Side-chain swaps in a nanobody directed at a bacterial SIS domain-containing protein

The site on this bacterial SIS domain-containing protein posed a mixed chemical problem: glycine-rich loop segments offered mostly backbone, while prolines and small hydrophobic groups lay among charged side chains. All structures and changes in binding described here were predicted by computation, and none was measured.

Target sequence: MAGALSEIYGAHLAGHRELFARLDALGPELLAAAEALARALAAGHSVWLAGNGGSAADAQHIAAEMEGRLEAERPARAVHTLGANSSTLTSVGNDYGFDAVYARQVAGFAVPGDQLVLISTSGRSPNLLRAAEAARARGVQVLGLLGKGGGPLAPLCDRVLLVPSDDTQWIQEAHILLGHVLCKLLDRLLAEAPADGA

Starting nanobody: DVQLVESGGGLVQPGGSLRLSCAASGDISRLLFMGWYRQAPGKQRELVATINSDGYTYYADSVKGRFTISRDNAKNTVYLQMNSLRPEDTAVYYCNAMRLGWGEPTRRYWGQGTLVTVSS

Modelled complex:
Amino acid sequence: MAGALSEIYGAHLAGHRELFARLDALGPELLAAAEALARALAAGHSVWLAGNGGSAADAQHIAAEMEGRLEAERPARAVHTLGANSSTLTSVGNDYGFDAVYARQVAGFAVPGDQLVLISTSGRSPNLLRAAEAARARGVQVLGLLGKGGGPLAPLCDRVLLVPSDDTQWIQEAHILLGHVLCKLLDRLLAEAPADGA
Amino acid sequence: DVQLVESGGGLVQPGGSLRLSCAASGDISRLLFMGWYRQAPGKQRELVATINSDGYTYYADSVKGRFTISRDNAKNTVYLQMNSLRPEDTAVYYCNAMRLGWGEPTRRYWGQGTLVTVSS
Repeated sequence: MAGALSEIYGAHLAGHRELFARLDALGPELLAAAEALARALAAGHSVWLAGNGGSAADAQHIAAEMEGRLEAERPARAVHTLGANSSTLTSVGNDYGFDAVYARQVAGFAVPGDQLVLISTSGRSPNLLRAAEAARARGVQVLGLLGKGGGPLAPLCDRVLLVPSDDTQWIQEAHILLGHVLCKLLDRLLAEAPADGA
Repeated sequence: DVQLVESGGGLVQPGGSLRLSCAASGDISRLLFMGWYRQAPGKQRELVATINSDGYTYYADSVKGRFTISRDNAKNTVYLQMNSLRPEDTAVYYCNAMRLGWGEPTRRYWGQGTLVTVSS
């Protein structure tokens, strides 16, 4: 029993290392995504994040890094999670179905020029598919942080950061890495952007 | 680079059927999905159907039950079988693919389009 339990950490860590050794290949797309998000924010638009379960936590975490700060002092940025208001989630879920909980917010709050960031290990969640469709209908660009081949969500995204894994936990570990690096890149890109009225 | 060539469009009466084909060539080893979009006059291009490299299919609500996407891996060709066609299906149909950006940005590829006209 104890030997089998001690192998769990080592095996998980080994799989993490193997996956993360392959993530260098995502660098060009990660930079392109950061540049698109920075252009939207510099133009006065918002970035909206959504996910389910652990990916909802990632969305909230990333939003907090930008509404607060990641490292250095700077203005708060308009990066928000759609999953933060439990009253909204339960009321929309109860009245319209859980597939609608993010799409209703996108349709009501997002405007052309905004960005939607969807975090999904499978790319198969109906509420994210509906959100992506709503974003596309409103001229809102969609970035997918995906895994497991991207699922039906990938074709609905304007950009895809696809983690090359079929394992939910390792995908989520990679997604938060990508999220933190996006925040670092946004801090640098927005520090160089002209201020409004400049 | 990836080249996509559509065929199979034409004029058909309501209730009829057509099969569209999209042959892919070039650097196709990393395609994430292939699929079909359509654009009616005066409207935005909309997603119709996709098939992922692992065989997973997606259909827009407007075509579910009437259209079927499939792939022949030996020919690198994706098919859209369109049954029970309606006048509102009239559009230019574009083949689309996304290549995974492994060490480079993810890229989308489009065919030239094939016209489908559904009218009596």

Numbering runs sequentially along each chain and follows no antibody scheme. Each variant was made from, and compared with, the incumbent, the best design up to that point.

The first swap, M98W, replaced a CDR3 methionine that rested against target V160. Predicted affinity was essentially unchanged, and the starting design remained the incumbent. The tryptophan also reached target C157 and D158, but binder Y37, L47 and Y58 each lost a contact while hydrogen bonds formed elsewhere, so gains and losses may have cancelled.

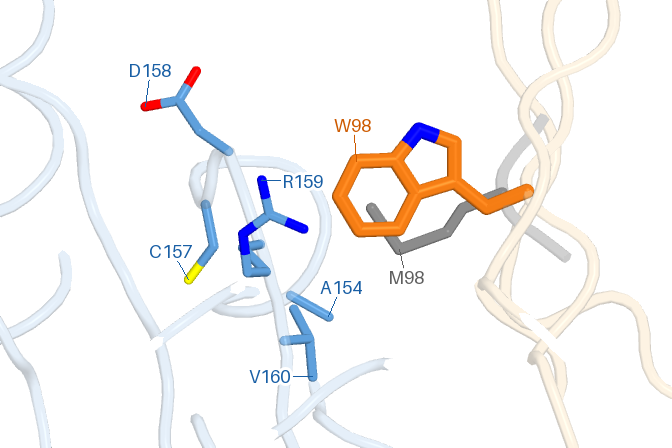
M98W is shown with the old side chain in gray, the new one in orange and target residues, including C157, D158 and V160, in blue. Each close-up shows one of several predicted models, with close polar atoms joined by dashes; the description keeps to bonds found in a majority of the models.

T106H altered a CDR3 threonine whose backbone hydrogen-bonded to target E29. The modelled interface improved greatly, and this variant became the incumbent. Histidine kept that bond, lay against E29 and added a hydrogen bond to the backbone of target V160, plausibly tying a helix and a strand to one binder residue. Binder Y37 and Y56 also gained bonds to target R136 and R124, respectively, although bonds to the target P155 backbone were lost.

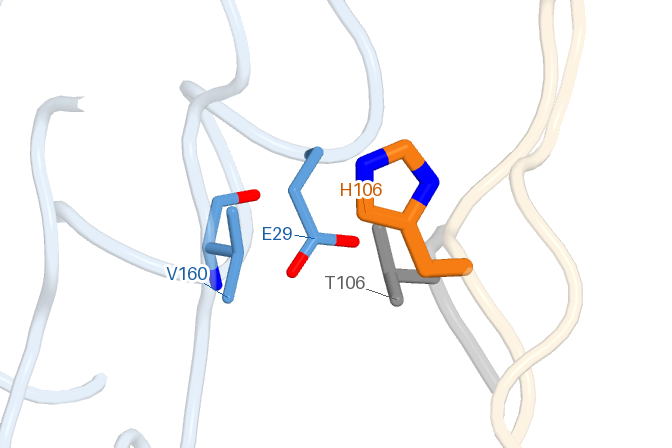
T106H is shown with target E29 and V160.

In CDR2, Y58M exchanged a tyrosine that hydrogen-bonded to target E133 and leaned on both E133 and L156. The variant was predicted to bind far worse, and no reliable pose emerged. Methionine is hydrophobic but lacks the ring and hydroxyl, which probably suited this partly charged patch.

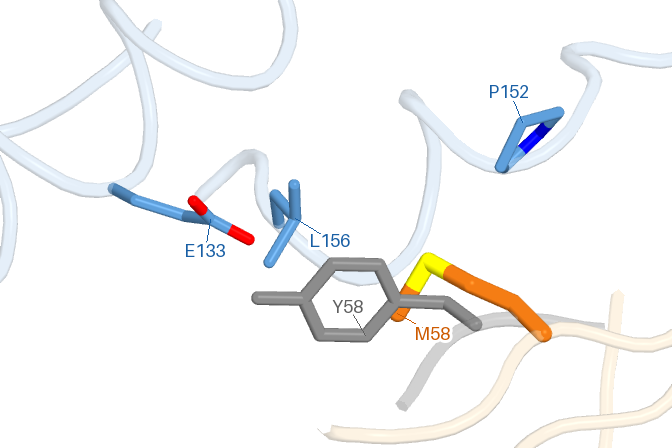
Y58M is shown with target E133, P152 and L156.

Y58S put serine in place of the same tyrosine, beside target E133 and L156. Predicted affinity decreased sharply, and the binding geometry was uncertain. Serine has a hydroxyl, but is presumably too short to reach the glutamate or cover the leucine.

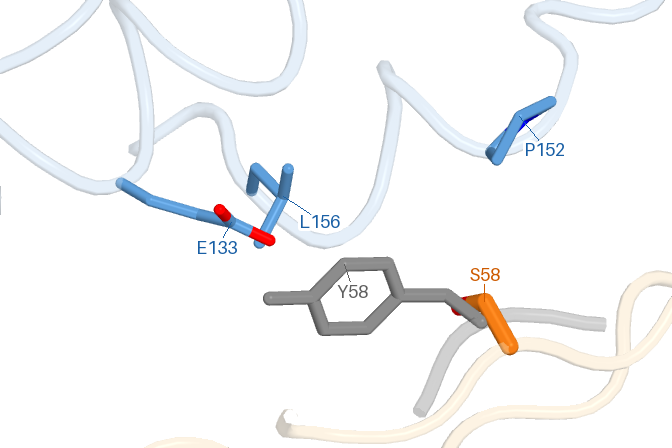
Y58S appears beside target E133, P152 and L156.

F33Y and R108L were introduced together. In CDR1, F33 lay over target A154 and P155, while R108 in CDR3 hydrogen-bonded to the backbone of target C157. The predicted effect was strongly negative, with no dependable placement of the nanobody. Tyrosine adds a hydroxyl at a nonpolar contact and leucine has no side-chain donor, so either swap could have been responsible.

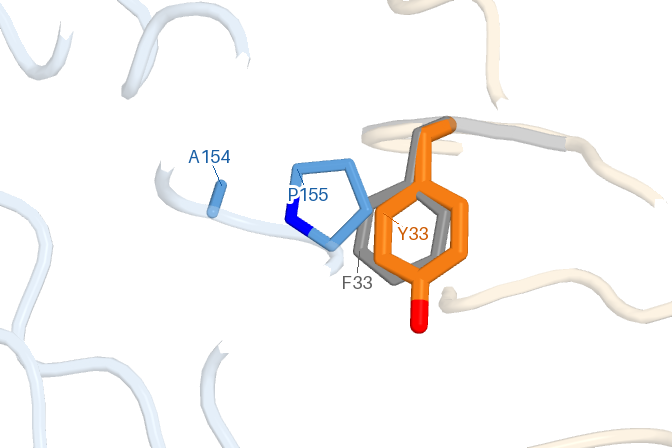
F33Y is shown near target A154 and P155, with the variant laid onto the earlier design's pose.

W102L and G103D changed neighbouring CDR3 residues that both engaged target A25, the tryptophan by packing and the glycine through a hydrogen bond between backbones. Predicted affinity increased, and both swaps were carried forward. L102 only grazed target A25 and P28, D103 only grazed P28, and binder L100 lost its contact with target L162. These sparser contacts did not explain the gain, and neither swap was tested alone.

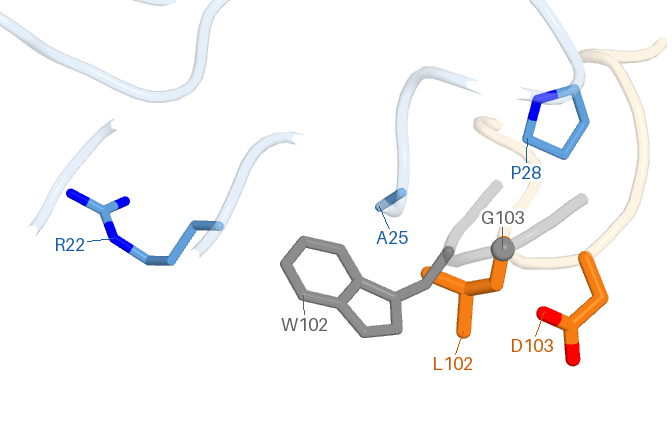
W102L and G103D are shown with target R22, A25 and P28.

D54N converted a CDR2 aspartate, in marginal contact with target K148 and G149, to its amide. The modelled interface deteriorated severely, leaving no trustworthy pose. The negative charge may have mattered through attraction to the lysine, which would not require close packing.

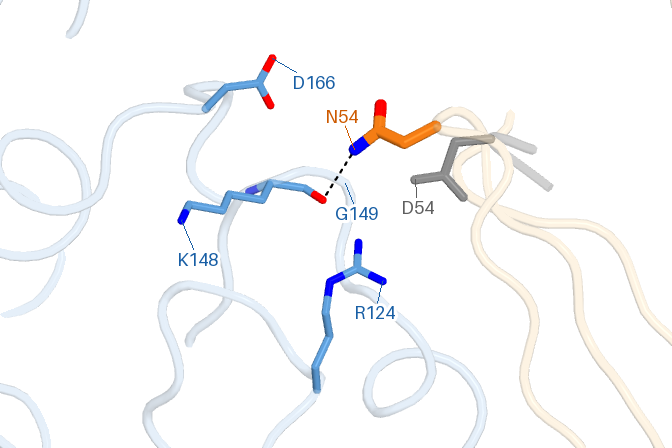
D54N is shown among target R124, K148, G149 and D166.

M98N and H106N placed two asparagines in CDR3. In the incumbent, M98 brushed target C157, D158 and V160, and H106 bridged target E29 and V160. This variant was predicted to bind much worse. Its pose was unresolved, and the pair alone could not show which swap was costly.

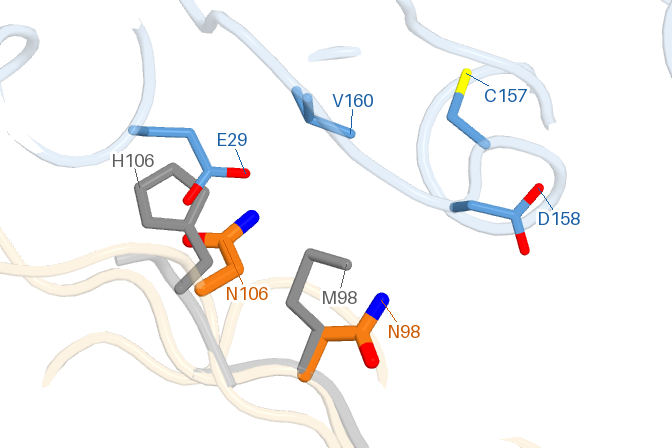
H106N and M98N are shown near target E29, C157, D158 and V160, with the variant laid onto the earlier design's pose.

F33M was combined with P105E, changing the phenylalanine on target A154 and P155 and a CDR3 proline seated against target P28 and A32. A large decrease in predicted affinity followed, and the complex could not be modelled with confidence. Losing the flat aromatic face, or trading a rigid nonpolar residue for a flexible charged one, might each account for it.

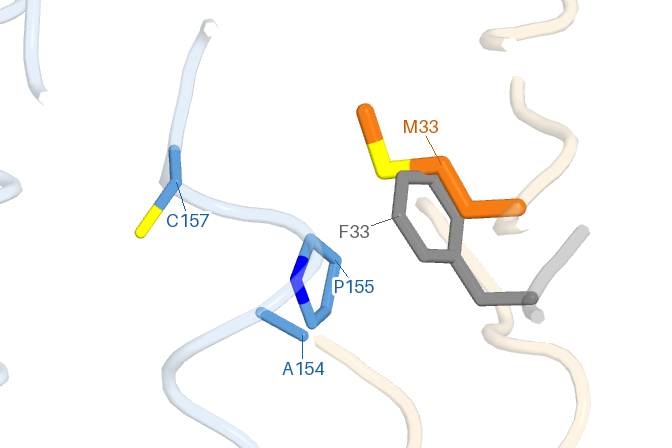
F33M is shown with target A154, P155 and C157.

Y56Q and H106K came as a pair. The CDR2 tyrosine hydrogen-bonded to target R124 and lay against R124, G151 and P152, while the histidine linked target E29 and V160. The predicted effect was large and negative, and no pose was well defined. Glutamine may have supplied too little surface, or lysine may have fitted the bridging position poorly.

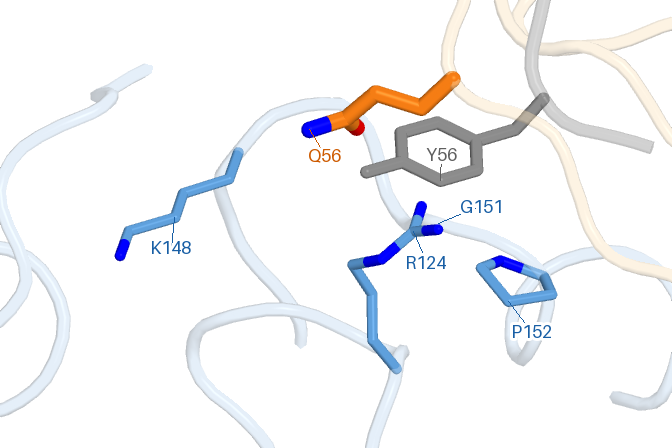
Y56Q is shown with target R124, K148, G151 and P152.

Y58R substituted arginine for the tyrosine contacting target E133 and L156. The nanobody was predicted to bind far worse and could not be placed reliably. Although arginine can pair with glutamate, a complementary charge apparently could not stand in for the tyrosine's shape and hydroxyl.

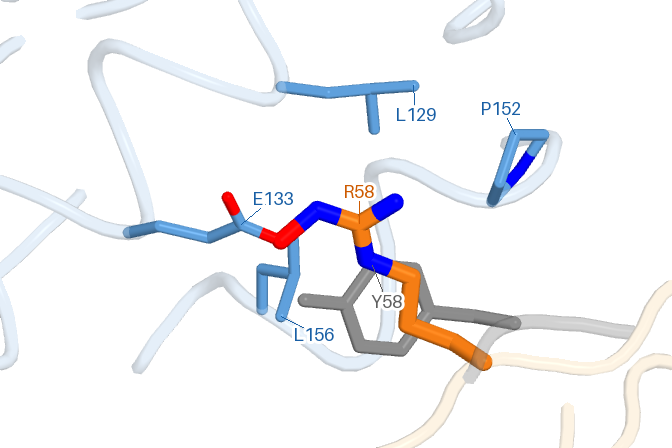
Y58R is shown among target L129, E133, P152 and L156.

F33Q and R108N replaced the ring over target A154 and P155 and the arginine bonded to the target C157 backbone. The modelled interface deteriorated greatly. The nanobody adopted a different pose, in which Q33 hydrogen-bonded to the backbone of target G149 and N108 rested on target P155. One or both original residues may therefore have helped set its orientation.

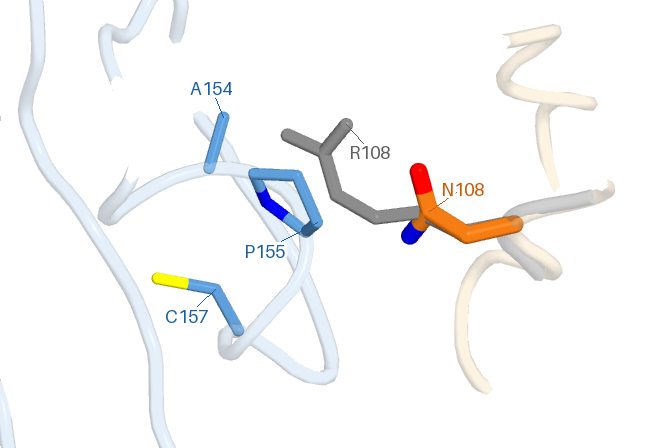
R108N is shown near target A154, P155 and C157, with the old binder laid onto the new pose.

D54H introduced histidine where aspartate skimmed target K148 and G149. Predicted affinity decreased steeply, with no credible pose. Histidine, like asparagine, removes the negative charge, so both results were consistent with an electrostatic role for binder D54.

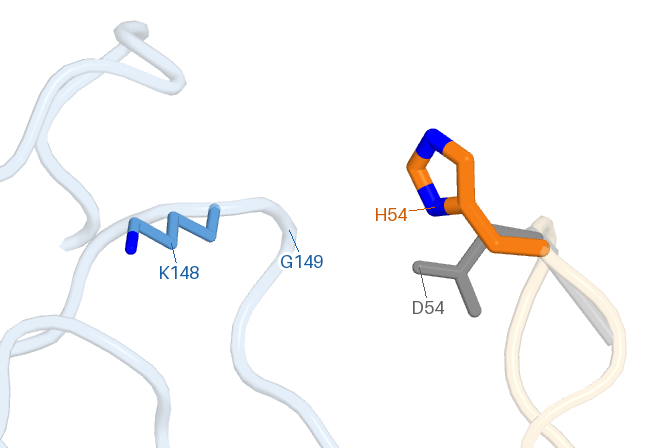
D54H is shown near target K148 and G149, with the variant laid onto the earlier design's pose.

H106N, on its own, replaced the histidine spanning target E29 and V160. The predicted effect was positive, and the variant became the incumbent. Asparagine preserved the packing on E29 and both hydrogen bonds, so the contacts did not reveal why it was preferred. The result also suggested that M98N had caused the loss in the earlier pair, perhaps by putting a polar group beside target V160, where methionine and tryptophan had both been accommodated.

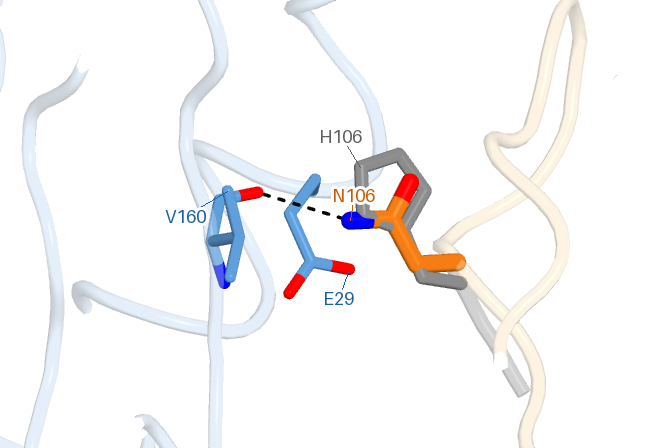
H106N is shown with target E29 and V160.

L32V shortened a CDR1 leucine in light contact with target G149, A154, V160 and L162. The variant was predicted to bind much worse, and its placement was uncertain. Such slight contacts hardly explained a loss this large, although valine's branching near the backbone may have disturbed the loop.

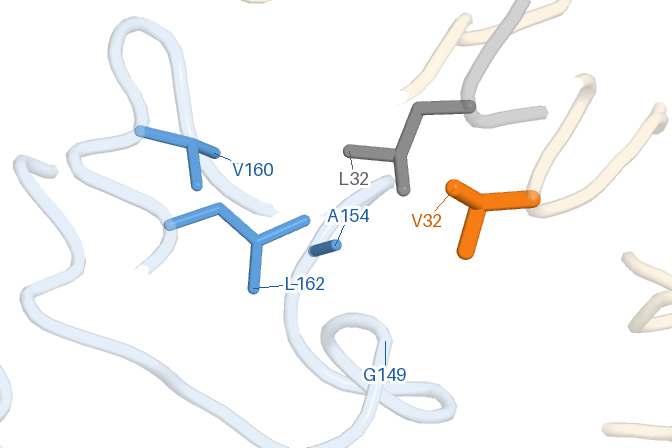
L32V is shown among target G149, A154, V160 and L162.

L32F and Y58I changed that same lightly engaged leucine along with the tyrosine on target E133 and L156. The modelled interface deteriorated drastically, and no reliable pose was found. Earlier swaps made Y58I a likely contributor, but the effect of L32F could not be separated.

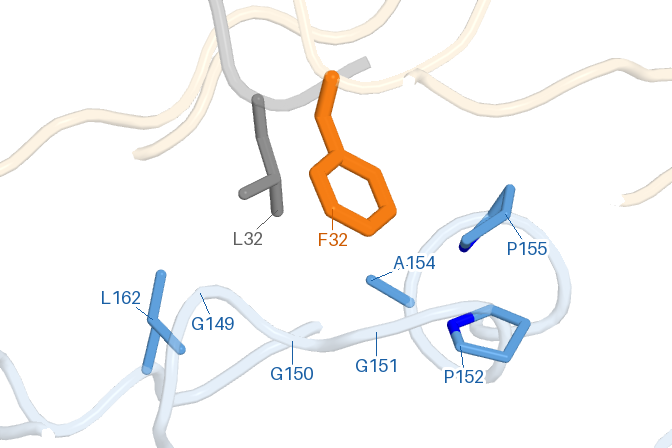
L32F is shown with target residues including G149, A154, P155 and L162.

The best design overall carried W102L, G103D and T106N, the last reached by way of histidine. It was predicted to bind far better than the starting nanobody, and its interface was modelled with confidence.

Final sequence: DVQLVESGGGLVQPGGSLRLSCAASGDISRLLFMGWYRQAPGKQRELVATINSDGYTYYADSVKGRFTISRDNAKNTVYLQMNSLRPEDTAVYYCNAMRLGLDEPNRRYWGQGTLVTVSS

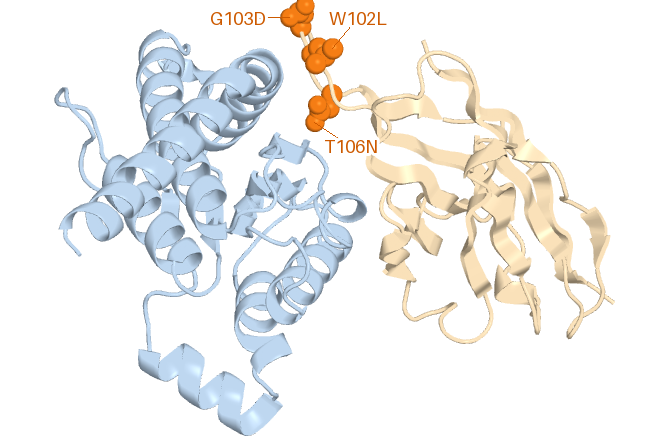
The whole final complex is shown with the target in pale blue, the binder in pale orange and side chains that differ from the start as orange spheres.

Against this target, the predictions favored a compact hydrogen-bonding side chain at binder position 106, asparagine ahead of histidine, able to lie against target E29 and reach the V160 backbone. They also favored tyrosine at binder position 58 for target E133 and L156, and, despite their light contacts, aspartate at 54 and leucine at 32. Position 98 appeared to suit a large hydrophobic residue beside target V160, and L102 with D103 was preferred as a pair.

Evidence from paired swaps supported keeping the binder's aromatic F33 and Y56 over target P155 and P152, P105 against target P28 and A32, and R108 as a donor to the target C157 backbone. Binder Y37, T50 and N52 also contributed contacts but were never varied, nor was D61, whose negative charge lay close to target E133. The predictions argued against replacing Y58, neutralizing D54 or shortening L32 to valine and, less directly, against a small polar residue at position 98.